Designing a minibinder against a blue copper domain protein

The target is a blue (type 1) copper domain-containing protein from Actinomycetes.

Target sequence: MYPDPPVKAGTTVIWTNADTDPHTVTSMNDGPIHSPPMKQGDTFRYTFTKPARFEYLCTIHPFMTATVVVTP

Starting binder sequence: GPPDEARNYLLPIPEGVVPISEERLEAIRRGERPFRFRDASPEELERIARSLERAIRRVFGLRVRFYVEGNVLVPEVQ

Folding the sequences together gives this model.
Amino acid sequence: MYPDPPVKAGTTVIWTNADTDPHTVTSMNDGPIHSPPMKQGDTFRYTFTKPARFEYLCTIHPFMTATVVVTP
Amino acid sequence: GPPDEARNYLLPIPEGVVPISEERLEAIRRGERPFRFRDASPEELERIARSLERAIRRVFGLRVRFYVEGNVLVPEVQ
């Protein structure tokens, strides 16, 4: 997928699972995003401090990936 | 400067999880192309399009039709 607009370093990204099935947000390539399984309504937060491109996926549905781009 | 939080919703569809930001919702409202699916077949994209229409309406109250053009979903707000 095309990435969302970049966020500045220091931004906290908040993921909310609106699905009835559990999901994760999990970094690719040894990145820092490692949520536990998230039930419906659960949130997971991560504060990005370094400018970089961070790719992640759901480990249950790994063919759908996403990216957070962090700028200074 | 900008707010120090960014909110994403993990949008439920039978085909998987689609993360939706407020920026992506606004792109949909403007008729921009917020979704590209590099590994989906045309049949999968049609199913994903129909599933996204239902999920976006259910979660956000937004009526949208997605047209499949190649590997891109093109939104048309109803």

All structures and effects on binding described here are computed, and none has been measured.

What does N8D/P12E/R36F/R58L do to the starting binder? N8 pairs backbones with target I14 and T16 and rests on target W15. P12 meets target A18 and D19, R36 contacts target M1 and Y2, and R58 has no regular partner.

Prediction: Predicted affinity decreases, and the mutant has no reliable placement. A negative charge beside target W15 may be costly to bury, though the other substitutions could share the blame.

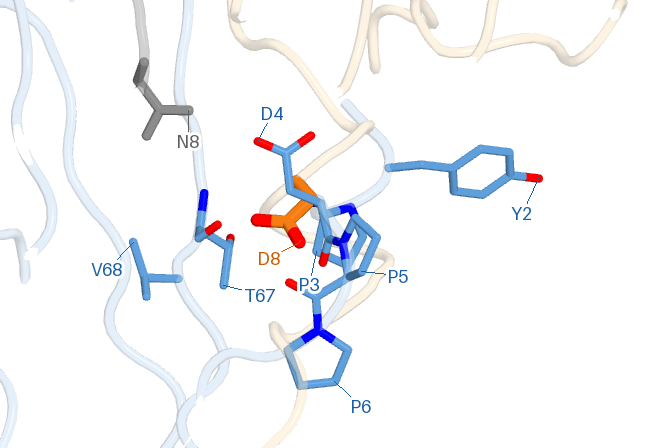
N8D near target P3, D4 and P5, with the old side chain gray, the new one orange and target residues blue. Dashes in these pictures mark polar contacts in a single prediction; only those that persist from model to model count as bonds in the text.

How does D4P/E5L/E23D/F37N compare with the start? Binder D4 makes a backbone hydrogen bond with target T12, while E5 lies on target I14 and forms a salt bridge with target R45. E23 touches target P5, and F37 grazes target M1 and M64.

Prediction: It is inferior by the score, with an uncertain binding position. Proline lacks a backbone NH and leucine cannot form a salt bridge, so either might loosen this end of the binder's first strand.

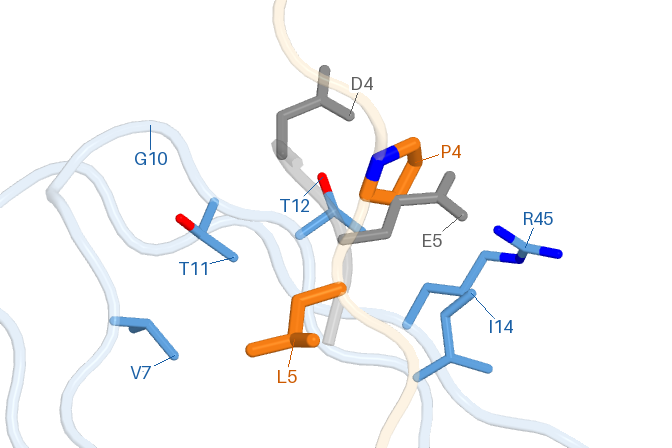
D4P/E5L with target T12, I14 and R45.

What follows from P2E/R7E/R58T? Neither P2 nor R58 consistently reaches the target, and R7 only brushes target I14.

Prediction: Predicted affinity is lower than for the start, and no dependable complex emerges. The sparse original contacts do not explain the loss.

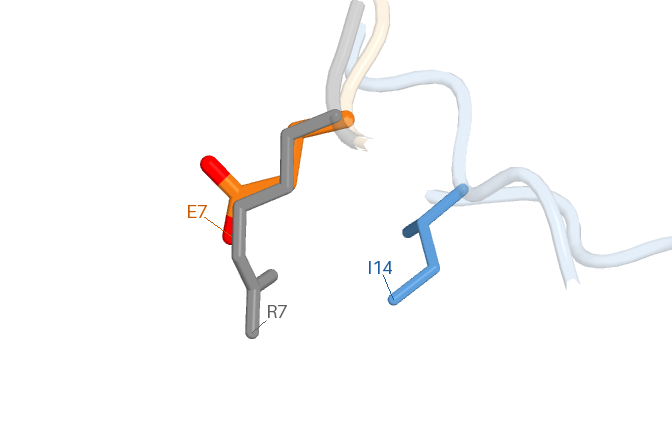
R7E beside target I14.

What about P19I/F35W? P19, in the binder's second strand, and F35, in a loop, both lean against target M1.

Prediction: This mutant is inferior to the start by the score and cannot be placed with confidence. Two bulkier side chains may crowd the target's N terminus.

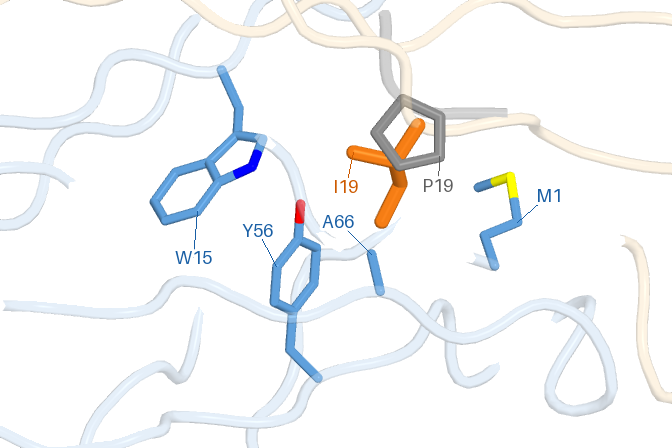
P19I with target M1, W15, Y56 and A66.

How does D4E/N8Q/E15Q/R24Y fare? Binder D4 and N8 hydrogen-bond along the target strand from T12 to T16, and E15 skims target F63 and M64. R24 touches target M1, bonds to the backbone of target Y2 and forms a salt bridge with target D4.

Prediction: Predicted affinity is about unchanged, so the start remains the current lead. The binder sits differently, however: E4 has no lasting contact, Q8 and Q15 graze target P3 and D19 respectively, and Y24 rests on target P5. A similar result can thus conceal a different interface.

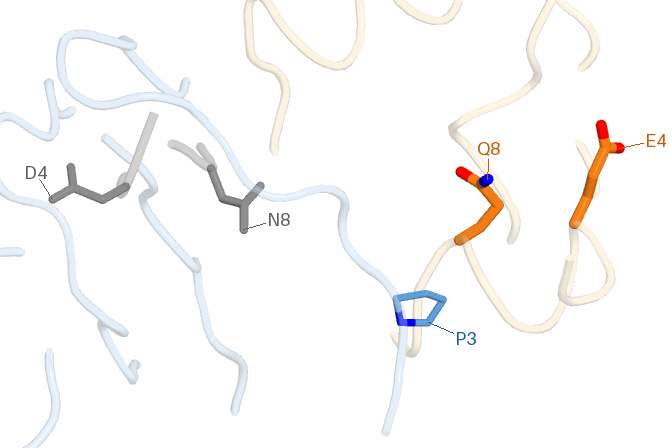
D4E/N8Q with target P3.

What is the effect of N8I/E15N? N8 sits in the first strand against target W15, while loop residue E15 lightly touches target F63 and M64.

Prediction: Predicted affinity increases greatly, and this mutant becomes the current lead. I8 keeps the backbone bonds to target I14 and T16 and contacts target V13 as well as W15, whereas N15 only brushes target H61 and F63. Isoleucine favors strands and suits these nonpolar neighbors, making it the likelier contributor, although neither substitution is tested alone.

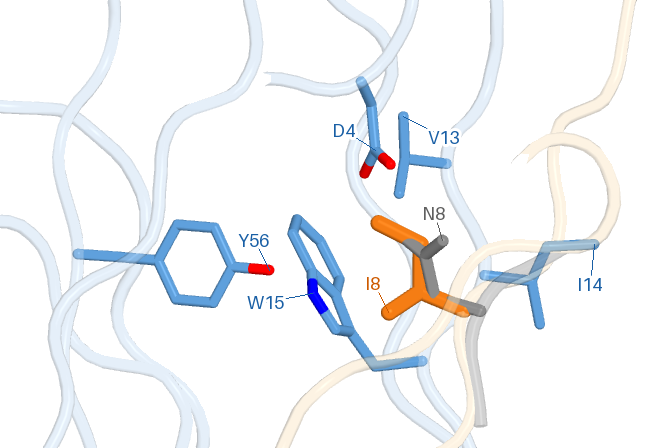
N8I among target V13, I14, W15 and Y56.

What happens when the current lead receives E5Q/A6R/L11N/R33H? E5 pairs with target R45, and A6 shares backbone bonds with target T12 and I14. L11 and R33 make glancing contact with target A18 and Y2, respectively.

Prediction: The mutant is far inferior by the score, and its position on the target is unresolved. Losing the negative charge at position 5 while adding arginine next door may be unfavorable near target R45.

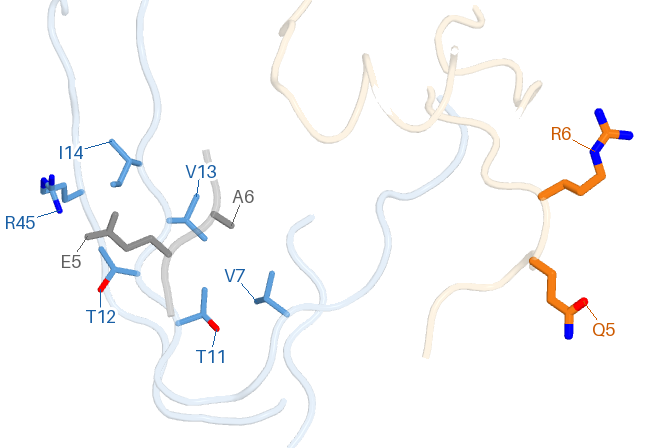
E5Q/A6R with target V7, T12, I14 and R45.

Where does A6Y/Y9Q/L10T stand? A6 pairs with target T12 and I14, and Y9 lies on target T16. L10 makes backbone bonds with target T16 and A18 and touches target N17 and V25.

Prediction: Predicted affinity is much lower, with no trustworthy arrangement of the chains. Smaller, more polar residues at positions 9 and 10 may give up useful packing, and tyrosine could be too bulky at position 6.

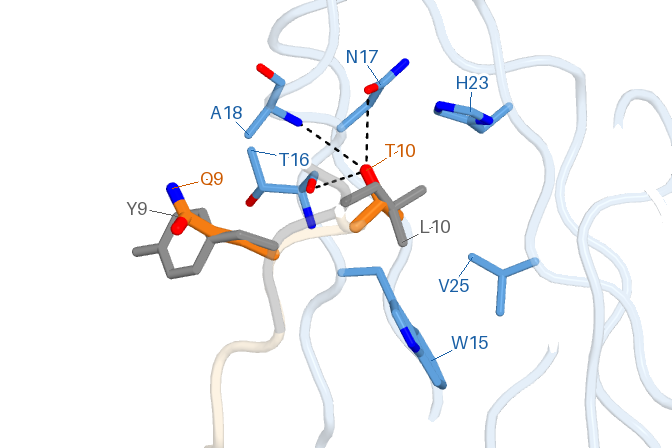
Y9Q/L10T with target T16, N17, A18 and V25.

What does D4S/A6E/L10Y change? Binder D4 contacts target T11 and T12, A6 pairs with target T12 and I14, and L10 sits against target N17 and V25.

Prediction: It is roughly level by the score and is not carried forward. All three positions keep their backbone bonds, and E6 reaches target V7. Y10 spreads over target W15, H23, T24, V25, M38 and Y56, hydrogen-bonding to the backbone of T24. There appears to be room for an aromatic ring, but broader contact brings no net gain in this combination.

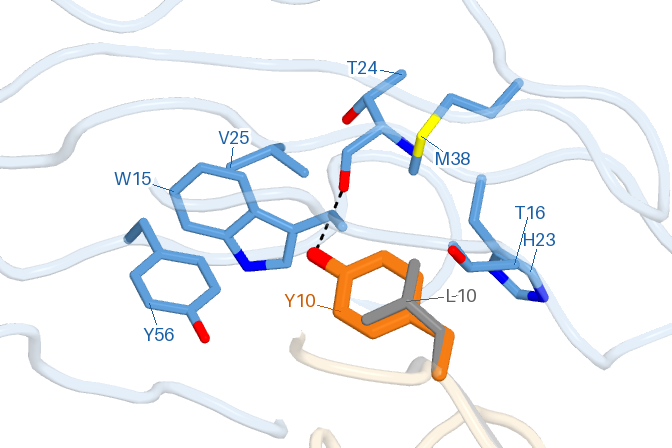
L10Y among target W15, H23, T24, V25, M38 and Y56.

How does the binder respond to E23A/P34R/R36V? E23, in the first helix, rests on target P5, while P34 and R36 now only skim target M1 and Y2.

Prediction: Superior by the score, this mutant takes over as the current lead. A23 stays on target P5, and V36 settles against target Y2, which R34 grazes. Elsewhere, P19 gains target Y56 and A66, S21 packs against target D4, and F35 leaves target M1. Small nonpolar side chains at positions 23 and 36 may fit the target's proline and tyrosine rings more snugly than long charged ones.

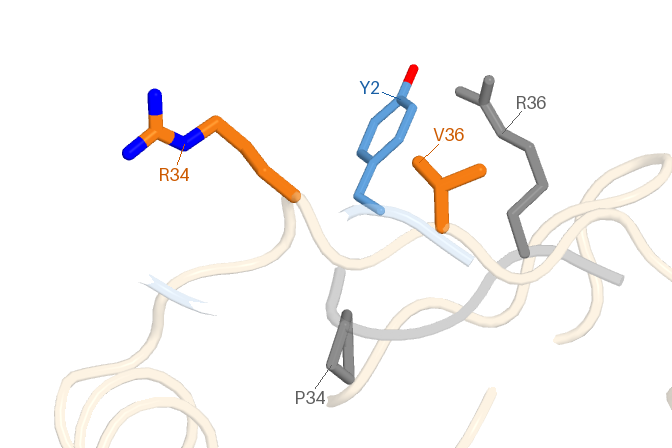
P34R/R36V beside target Y2.

What comes of Y9L/L11Q/P12I/F37L? Y9 lies on target T16, L11 brushes target A18, P12 meets target D19, and F37 contacts target M1 and M64.

Prediction: Predicted affinity decreases sharply, leaving no well-defined complex. Removing two aromatic rings may cost packing, and replacing the proline may make the end of the first strand too flexible.

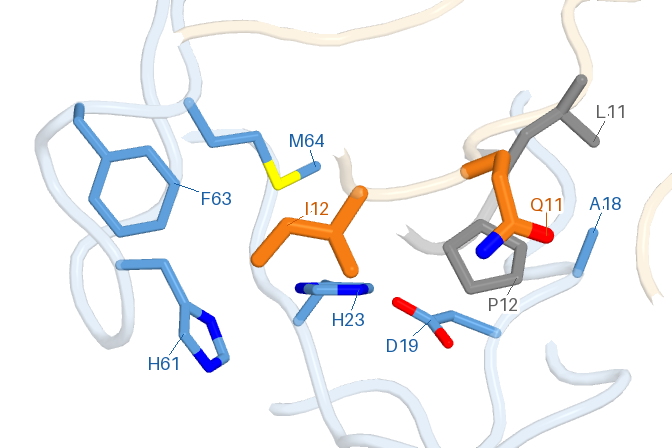
L11Q/P12I with target A18, D19 and H23.

How does A6Q/V17A/L25V/F35L compare? A6 has its backbone bonds to target T12 and I14, and V17 touches target D19 and H23. L25 and F35 have no consistent target partner.

Prediction: Predicted affinity is higher, and all four substitutions pass into the current lead. Q6 keeps the backbone bonds and reaches target V7, A17 lies against target H23 and M64, L35 grazes target Y2, and V25 still has no regular contact. L10 gains target H23 and a backbone bond to target D19, while F37 trades target M64 for Y2. The smaller residue at position 17 may let the first strand settle closer, though its share cannot be separated.

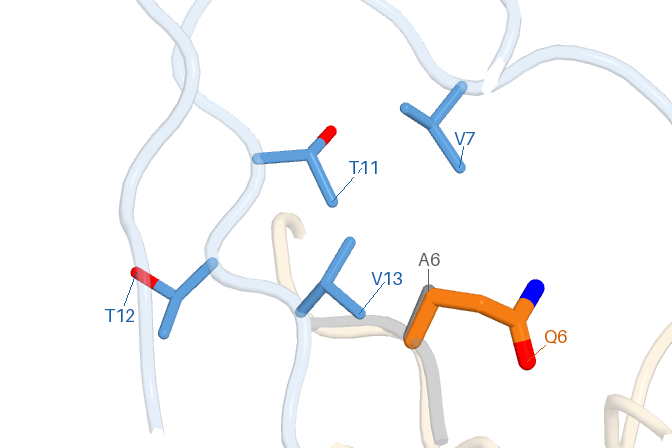
A6Q with target V7, T11, T12 and V13.

What does P12N/A23V do? P12 rests against target D19, and A23 against target P5.

Prediction: The mutant is inferior by the score. Yet N12 hydrogen-bonds to target D19, T20, D21 and H23, and V23 retains target P5. Among other shifts, Y9 gains target A18, A17 loses target M64, and S21 stops packing against target D4. The new bonds may not repay the loss of proline's rigidity and the cost of shedding water, or valine may suit the helix less well.

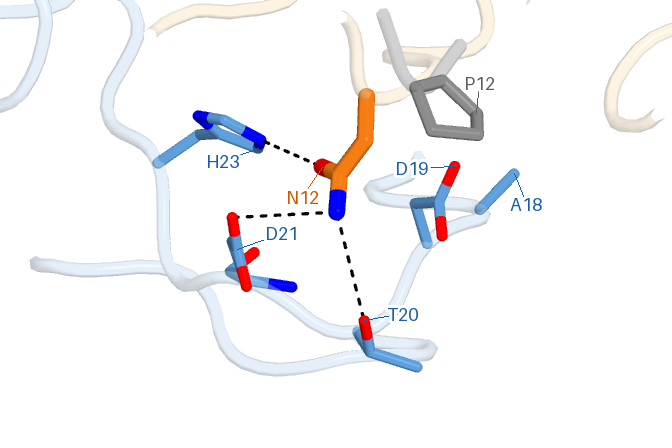
P12N with target D19, T20, D21 and H23.

What is the result of Q6E/G16P? Q6 touches target V7 and pairs with target T12 and I14, while G16 lightly contacts target D19, H23 and H61.

Prediction: Predicted affinity is far lower. The binder adopts another position, in which E6 lies on target I14 and forms a salt bridge with target R45, and P16 has no persistent contact. Since E6 is tolerated in D4S/A6E/L10Y, suspicion falls mainly on proline, which may distort the second strand.

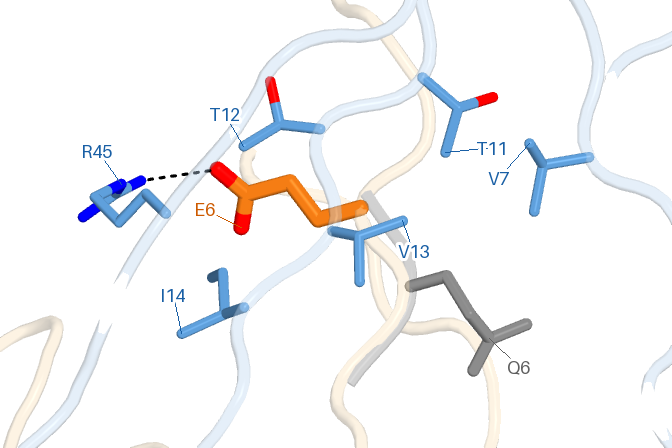
Q6E with target V7, T12, I14 and R45.

How does V18R/R38H fare? V18 leans on target M1, and R38 skims target F63 and M64.

Prediction: Predicted affinity stays about the same, and the current lead is kept. R18 still lies on target M1, while H38 has no regular partner. The hydrocarbon portion of arginine may stand in for valine.

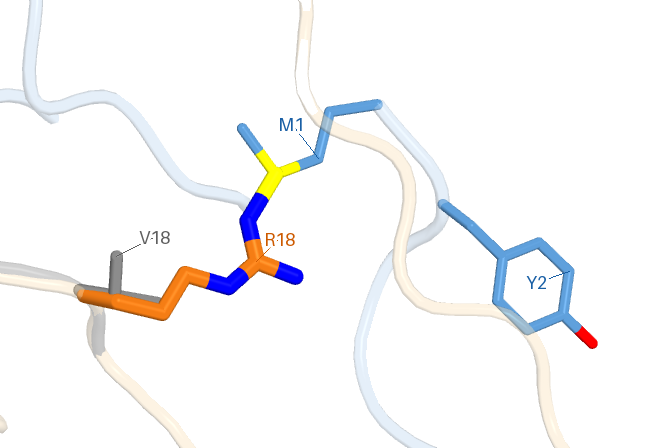
V18R beside target M1 and Y2.

What happens with E5D/Y9D/L10M/A17K? E5 engages target I14 and R45, and Y9 touches target T16. L10 nestles against target N17, H23 and V25, and A17 against target H23 and M64.

Prediction: By the score it is greatly inferior, and its placement is unreliable. Aspartate may be too short at position 5 and a poor replacement for the ring at position 9, while lysine may crowd position 17.

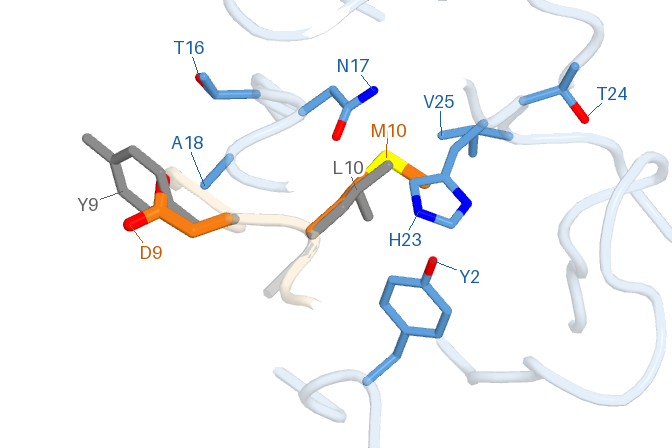
Y9D/L10M with target T16, N17, H23 and V25.

The best design overall combines N8I/E15N, E23A/P34R/R36V and A6Q/V17A/L25V/F35L. Its predicted affinity is much higher than that of the start, and its interface is modelled with confidence.

Final binder sequence: GPPDEQRIYLLPIPNGAVPISEARVEAIRRGERRLVFRDASPEELERIARSLERAIRRVFGLRVRFYVEGNVLVPEVQ

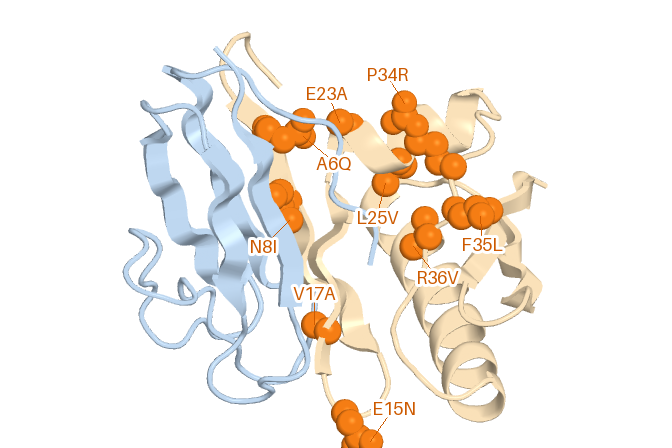
The whole final complex, with the target pale blue, the binder pale orange and side chains that differ from the start as orange spheres.

The predictions favor a binder whose residues 4 to 10 pair backbones with the target from T12 to D19. Along that stretch they favor glutamate at position 5 for target R45, a branched nonpolar residue at 8 for target V13 and W15, tyrosine at 9 over target T16, and leucine at 10 against target H23 and V25, where tyrosine also fits. Glutamine at 6 reaches target V7, and proline at 12 suits the contact with target D19.

Beyond that strand, the favored design has compact side chains: A17 on target H23 and M64, P19 on target Y56 and A66, and A23 on target P5. Polar S21 and positively charged R24 engage target D4, and aromatic F37 covers target M1 and Y2. The predictions argue against a negative charge at binder position 8, proline at 4 or 16, and replacement of binder E5, Y9, P12 or F37, and they do not always reward extra contacts. Because every mutant carries several substitutions, each single-position preference remains an inference.